# Mutating a minibinder against RlmN

An arginine stood out on the target's surface, with four side chains of one binder helix gathered around it. The target was RlmN, a dual-specificity RNA methyltransferase from Gammaproteobacteria, and its partner was an 84-residue helical minibinder.

Target: MNKKNLLSFNQNALNDFFVGLGEKPYRTKQIMQWIYKDHEFDFEKMLNFSKSLRDELSKVVCVELLRVVKQNFILDGVIKWVLALDKNNHIEMIYIPEKNRGTLCISSQVGCGLACTFCSTGMQGFNKNLTTAEIIAQVLIASRYLNSKTKRISNVVFMGMGEPLLNEHAVYNACDLLLDDLAFGLSRRKVTISTSGVVPAMLRMSERTPVSLAVSLHASDDHLRNELVPINQKYSLEELLKACKVYLQAGTQKRHILFEYVMLKGVNDSIEHANKLVKLLKGISAKINLIPFNSFEKTQYQTSSAQTIEKFQNILYHQGIRTMTRRTRGEDIGGACGQLAGKVLDKTKRTYDRRH

Starting binder: MSEEKKKEIRERLRELEYKLDYVEEEVFDNEYIAYKVMKWKGKYYSEEEARKYLEQVVKNLIKSAEDLIEIIKELIEVIKEMLQ

Modelled complex:
Amino acid sequence: MNKKNLLSFNQNALNDFFVGLGEKPYRTKQIMQWIYKDHEFDFEKMLNFSKSLRDELSKVVCVELLRVVKQNFILDGVIKWVLALDKNNHIEMIYIPEKNRGTLCISSQVGCGLACTFCSTGMQGFNKNLTTAEIIAQVLIASRYLNSKTKRISNVVFMGMGEPLLNEHAVYNACDLLLDDLAFGLSRRKVTISTSGVVPAMLRMSERTPVSLAVSLHASDDHLRNELVPINQKYSLEELLKACKVYLQAGTQKRHILFEYVMLKGVNDSIEHANKLVKLLKGISAKINLIPFNSFEKTQYQTSSAQTIEKFQNILYHQGIRTMTRRTRGEDIGGACGQLAGKVLDKTKRTYDRRH
Amino acid sequence: MSEEKKKEIRERLRELEYKLDYVEEEVFDNEYIAYKVMKWKGKYYSEEEARKYLEQVVKNLIKSAEDLIEIIKELIEVIKEMLQ
Repeated sequence: MNKKNLLSFNQNALNDFFVGLGEKPYRTKQIMQWIYKDHEFDFEKMLNFSKSLRDELSKVVCVELLRVVKQNFILDGVIKWVLALDKNNHIEMIYIPEKNRGTLCISSQVGCGLACTFCSTGMQGFNKNLTTAEIIAQVLIASRYLNSKTKRISNVVFMGMGEPLLNEHAVYNACDLLLDDLAFGLSRRKVTISTSGVVPAMLRMSERTPVSLAVSLHASDDHLRNELVPINQKYSLEELLKACKVYLQAGTQKRHILFEYVMLKGVNDSIEHANKLVKLLKGISAKINLIPFNSFEKTQYQTSSAQTIEKFQNILYHQGIRTMTRRTRGEDIGGACGQLAGKVLDKTKRTYDRRH
Repeated sequence: MSEEKKKEIRERLRELEYKLDYVEEEVFDNEYIAYKVMKWKGKYYSEEEARKYLEQVVKNLIKSAEDLIEIIKELIEVIKEMLQ
């Protein structure tokens, strides 16, 4: 029995669904109250619906979350979940508390089809796209747990497993629910899609959803970026930045793009690379998040020194590009890329050991 | 209150929330830069470089405070309209 999961339905899809059952659109508000506000998923308990309607819903749709395989409590309040999509497919999500916010990093694919050489998720390869329901289930699972602890999710970032724009339809529908006052009610500045540069989808995103954009850049010229971020072989830096300008022009108010740049010793961390980066980003409303590389099994890369990172940051800042260095222990969580979800598990274990 | 007026107020509140989120992000960014500059002054930043960074931080934070005041003024206007 392959029932559709109502968690895949944004408000418009719910309206169409109820109209197709001969019901009025106000039923959408009622079902969303039960699901997103009351966290009630059993149609038999939704007593403002007639028995006949409850029976019909039970036959054609469901509201199902994902099975929680593991929930780890990591130092500094970081929480990691491992969720089962099915017997063989698992995803991760991570909650990172900060001084004045709580960021949930969620997954969009099992594995990642982009094969980034410095990312442990890229080394796993691609297996499947998440449905909108599977994306939203992450947020519901975390929200229910955090609410019971008098904590909340203030920010959601698609920086977990997968390339969100290779699963763009499901991701856009999930963003609709993340922004919807009847569901999660997040501000558009608090929801972020991170991409390595799926240019055609970036252009569609600019017309489809007002959420924030982060770009996993990691290099300042095509030669190096072709190696580090293989999708660059398909969509060059010129094409990528053109799409970034389209995104920035589509909004009616000031916004920026967060560019993520992993600091790899002797690879992309020279003064010349910093100067190229300044030239590359000229005319773009950009912020840069420098990410010290964290080693993982089978990596050929090493972390740039703190001195090198600070020199790199100084060059960018003096040229007018707002630049921050992200630390692995939650000092700045909003700039994390897909490797954060995989690396946070590894980093937290190694970071905890070093701290003590 | 009419449904049309409720919609107008909801849109104004969403715009204020967007502006507030921007100010919050600006304050966080400038706090972080000031922390880094003060921590590493004399090691990775000369006295002149540190001064330039901190001057810009102060200018940005003053602008953030001005923006926050305008947000609060508009919020008060929205509340007055809701209480009519």

That arginine was Arg189, met by binder Tyr18, Asp21, Tyr22 and Glu25. Below, positions up to 84 belong to the binder and higher ones to the target. Nothing was measured in a lab: every structure and outcome was a computed prediction.

## p.Tyr18Gln/p.Tyr45Asn/p.Glu49Ile

Tyr18, on the first helix, lay against target Arg188, Arg189 and Gln253. Loop residue Tyr45 touched Asn314, and Glu49, on the second helix, grazed His318.

This mutant was predicted to bind worse, so the starting design stayed. It could not be placed reliably, perhaps because two aromatic contacts had gone.

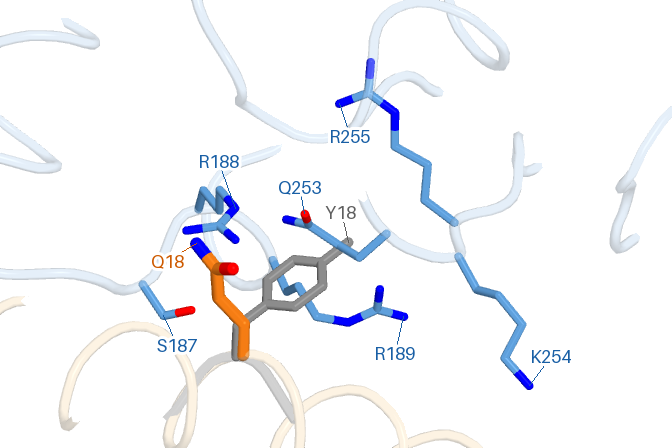
The p.Tyr18Gln site, overlaid on the earlier pose, with the old side chain gray, the new orange, and target Arg188, Arg189 and Gln253 blue. Throughout, dashed lines are the polar contacts of just the one model drawn; the text counts only contacts that most of the models share.

## p.Asp29Phe

Asp29, on the first helix, formed salt bridges with target Lys287 and Arg322 and touched Met324.

Against the starting design, predicted binding was judged far better, and the mutation was kept. Phe29 rested against Tyr317, Arg322 and Met324. Despite the nearby charges, this patch apparently preferred a ring covering its nonpolar surfaces.

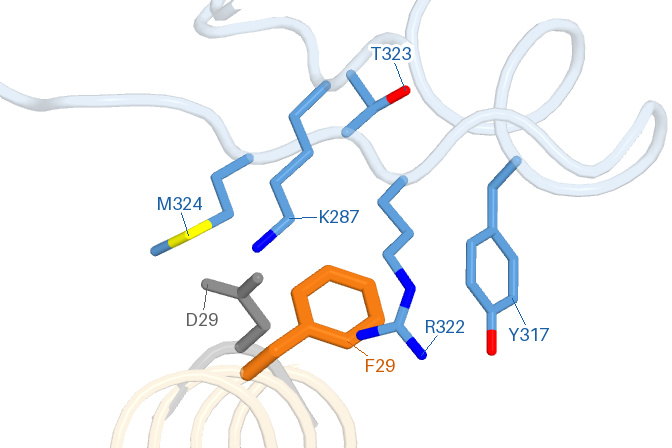
The p.Asp29Phe site, with target Lys287, Tyr317, Arg322 and Met324.

## p.Glu17Pro/p.Lys19Ile/p.Tyr45Ile

Glu17 touched target Ser187, Lys19 brushed Gln253, and Tyr45 hydrogen-bonded to Asn314.

Of the two, the best design so far remained the better predicted binder. Pro17 and Ile19 made no lasting contact, Ile45 scarcely reached Asn314, and Tyr18 lost its hydrogen bonds to the target. Proline may have distorted the first helix, though it was not tested alone.

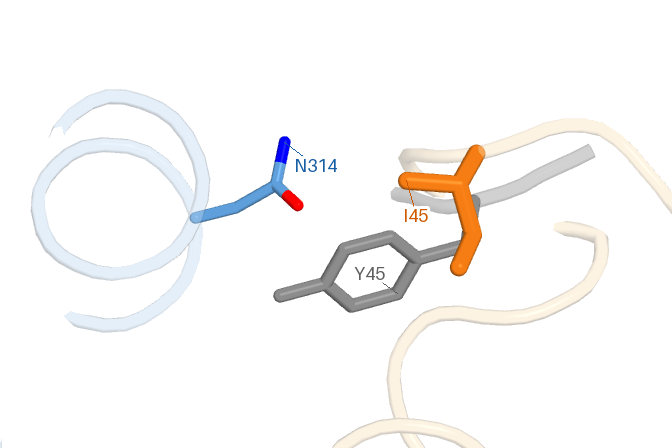
The p.Tyr45Ile site beside target Asn314, with the old binder overlaid on the new pose.

## p.Tyr18Glu/p.Tyr35Phe

Tyr18 leaned on target Arg188 and Arg189, hydrogen-bonding to the latter and to the Lys254 backbone. Tyr35, further along the helix, had no stable contact.

The mutant was modelled as a better binder and became the best design so far. Glu18 formed salt bridges with both arginines while Phe35 stayed uninvolved, making charge pairing the likelier explanation.

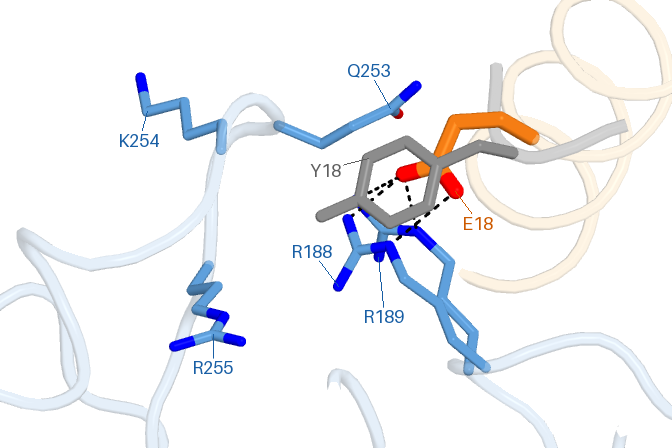
The p.Tyr18Glu site, with target Arg188, Arg189 and Gln253.

## p.Glu18Asp/p.Trp40Tyr/p.Tyr53Glu

Glu18 bridged those arginines, and Trp40, late in the first helix, hydrogen-bonded to target Glu310. From the second helix, Tyr53 contacted Tyr317 and His318.

The computation gave tighter binding, and all three mutations were carried forward. Asp18 kept both salt bridges, Tyr40 only skimmed Glu310, and Glu53 hydrogen-bonded to Tyr317 and His318. The shorter acid or the new polar contact may have helped.

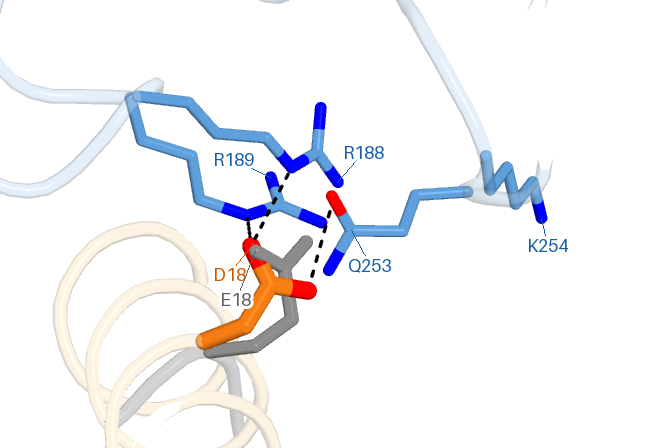
The p.Glu18Asp site, with target Arg188 and Arg189.

## p.Glu11Lys/p.Asp18Glu

Glu11, early in the first helix, had no regular target partner. Asp18 paired with both arginines and nestled against Arg189.

These mutations would probably compromise binding, and they were dropped. Lys11 found no partner either. Glu18 kept the salt bridges, but neither it nor Tyr22 packed against Arg189, suggesting that aspartate allowed a closer fit.

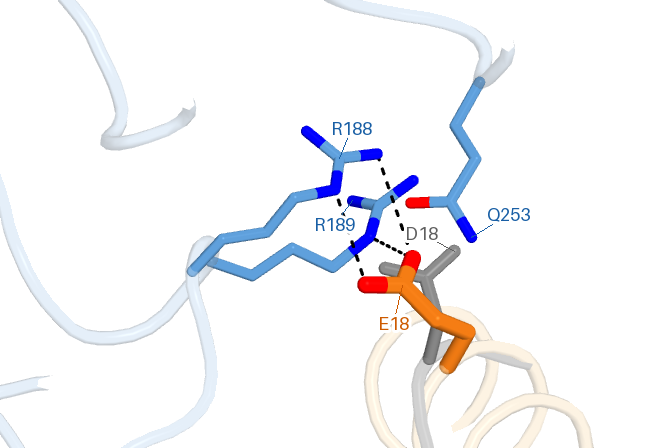
The p.Asp18Glu site, with target Arg188, Arg189 and Gln253.

## p.Tyr22Asp/p.Lys36Arg

On the first helix, Tyr22 lay against target Arg189, while Lys36 paired with Glu310 and contacted Gln313 and Asn314.

This mutant was predicted to bind far worse and was set aside. Arg36 reproduced the lysine's contacts. Asp22 gained a salt bridge to Arg189, but Glu25 lost its own. Trading a ring for yet another acid may have overcrowded that arginine with negative charge.

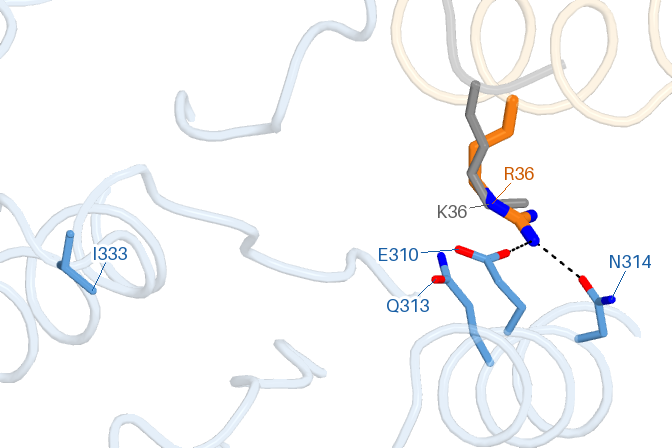
The p.Lys36Arg site, with target Glu310, Gln313 and Asn314.

## p.Tyr22His/p.Glu25Ile/p.Phe29Tyr

Tyr22 touched target Arg189, Glu25 bridged Arg189 and Lys287, and Phe29 covered Tyr317, Arg322 and Met324.

Against the best design so far, computed binding was judged far worse, and nothing was kept. No dependable pose emerged, so contacts could not explain the loss. Removing an acid or adding a hydroxyl at the nonpolar patch might each have hurt.

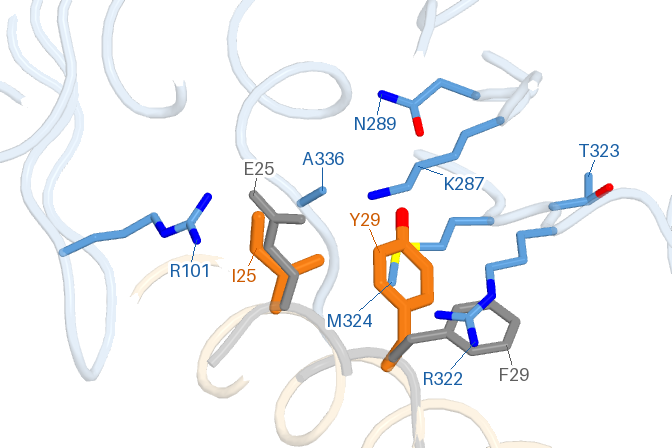
The p.Glu25Ile/p.Phe29Tyr sites, overlaid on the earlier pose, with target Lys287, Arg322 and Met324.

## p.Ile33Arg

Ile33, on the first helix, sat against target Tyr317.

Of the two designs, the one with isoleucine was the better predicted binder, and it stayed. Arg33 still reached Tyr317, but binder Glu53 lost its hydrogen bond to His318. The long, charged side chain may have diverted that glutamate.

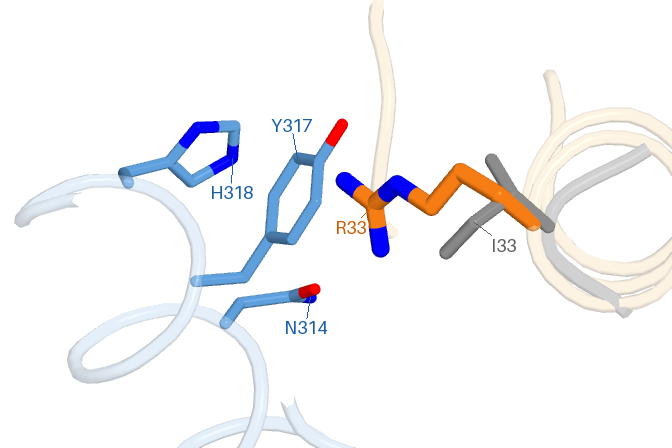
The p.Ile33Arg site, with target Asn314, Tyr317 and His318.

## p.Phe29Lys/p.Glu53Tyr

Phe29 occupied the patch around target Met324, and Glu53 hydrogen-bonded to Tyr317 and His318.

The mutant was modelled as a far worse binder and was discarded. Its placement was uncertain, but lysine would plausibly have sacrificed ring packing while bringing a positive charge near Arg322.

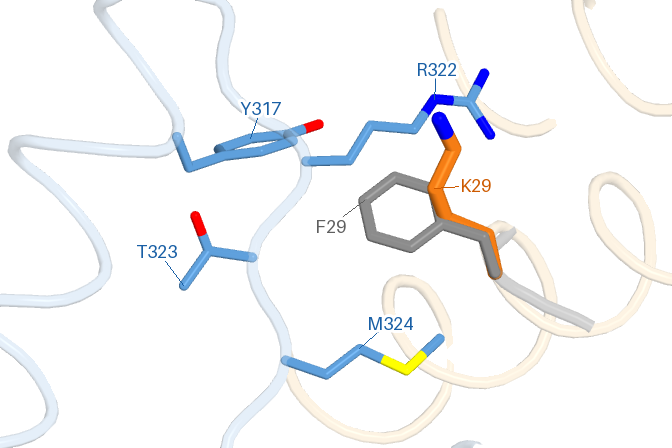
The p.Phe29Lys site, overlaid on the earlier pose, with target Tyr317, Arg322 and Met324.

## p.Lys36Phe/p.Tyr45Phe/p.Glu77Arg

Lys36 and Tyr45 both made polar contacts with target Glu310 and Asn314. Glu77, on the second helix, had no persistent contact.

The computed result was tighter binding, making this the best design so far. Phe36 settled against Gln313, Asn314 and Tyr317, and Phe45 against Tyr317 and His318, while Arg77 stayed uninvolved. In the binder's loop, Lys43 took over the Glu310 salt bridge and Tyr44 reached Lys311 and Asn314. Broader packing along this target helix probably outweighed losses such as Phe29's contact with Tyr317.

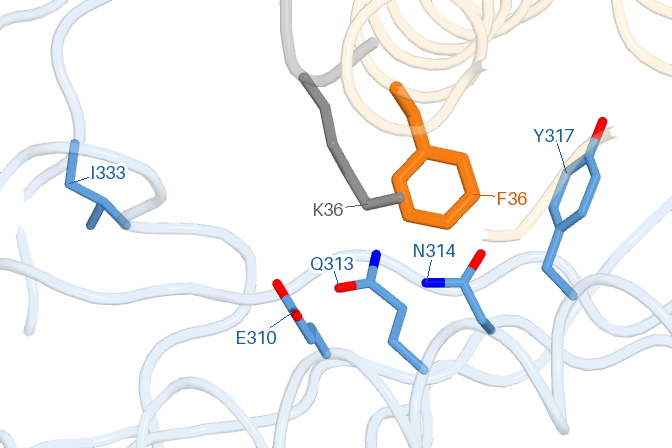
The p.Lys36Phe site, with target Glu310, Gln313, Asn314 and Tyr317.

## p.Asn30Gln

Asn30, on the first helix, did not consistently touch the target.

This mutation would probably leave binding about the same, and it was not adopted. Gln30 just grazed target Arg322, apparently too lightly to matter.

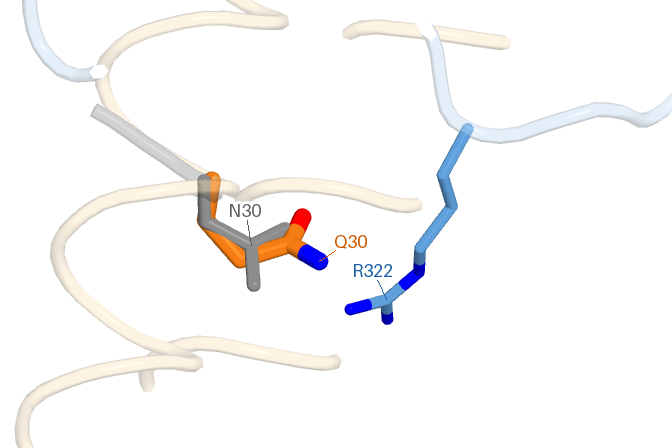
The p.Asn30Gln site, with target Arg322.

## p.Phe36Ala/p.Tyr40Ile/p.Tyr44Phe

Phe36 covered target Gln313, Asn314 and Tyr317, and Tyr40 hydrogen-bonded to Glu310. Tyr44 lay across Glu310, Lys311 and Asn314, its backbone bonding to His318.

This mutant was predicted to bind worse and was left behind. Ala36 fell out of contact, while Ile40 and Phe44 kept their packing without the hydrogen bonds. The missing ring at 36 likely contributed.

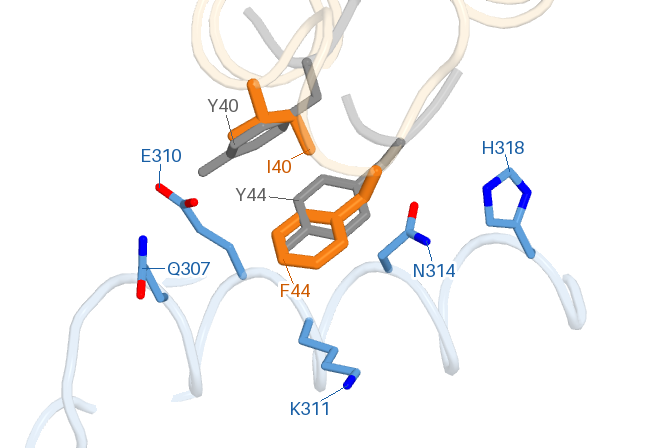
The p.Tyr40Ile/p.Tyr44Phe sites, with target Glu310, Lys311 and Asn314.

## p.Asp18Tyr/p.Phe36Lys/p.Glu53Tyr

Asp18 paired with target Arg188 and Arg189, while Phe36 and Glu53 both touched Tyr317.

Against the best design so far, predicted binding was judged far worse, and these reversions were rejected. Tyr18 offered packing and hydrogen bonds but no salt bridges, and Tyr53 made only glancing contact. Lys36 reclaimed Glu310 as Lys43 lost it, and Tyr44 slipped off Lys311 and Asn314. Both ends of the interface seem to have suffered.

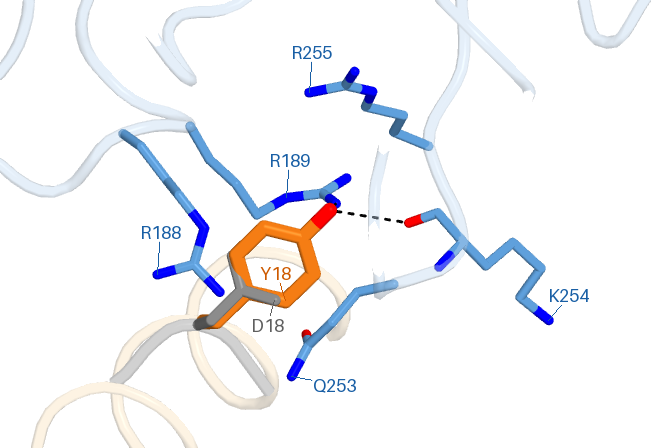
The p.Asp18Tyr site, with target Arg188, Arg189, Gln253 and Lys254.

## What the target wanted

The overall best design emerged from p.Lys36Phe/p.Tyr45Phe/p.Glu77Arg and also carried p.Tyr18Asp/p.Asp29Phe/p.Tyr35Phe/p.Trp40Tyr/p.Tyr53Glu. It was predicted to bind far better than the start, with a confidently modelled interface.

Final binder: MSEEKKKEIRERLRELEDKLDYVEEEVFFNEYIAFFVMKYKGKYFSEEEARKELEQVVKNLIKSAEDLIEIIKELIRVIKEMLQ

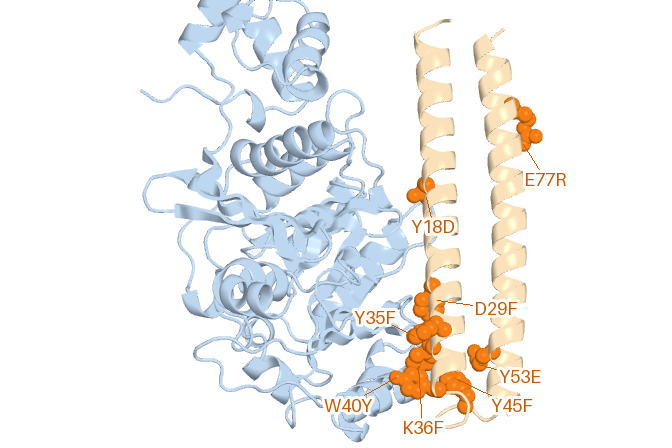
The whole final complex, with the target pale blue, the binder pale orange and the changed side chains as orange spheres.

Around target Arg188 and Arg189, the predictions favored an acid at binder position 18, preferably aspartate, with Tyr22 and Glu25 retained. Beside target Arg322 and Met324, they favored phenylalanine at 29, the only gain traced to a single mutation. Along the target helix from Glu310 to His318, they favored nonpolar Ile33, Phe36 and Phe45, supported by Tyr40, Lys43, Tyr44 and Glu53.

They disfavored arginine at 33 and, with less certainty because the mutations came in groups, proline at 17, an acid at 22, lysine at 29 and alanine at 36. Overall, the predictions favored acids facing the arginine pair and hydrophobic side chains over the target's nonpolar surfaces, even at the price of a salt bridge.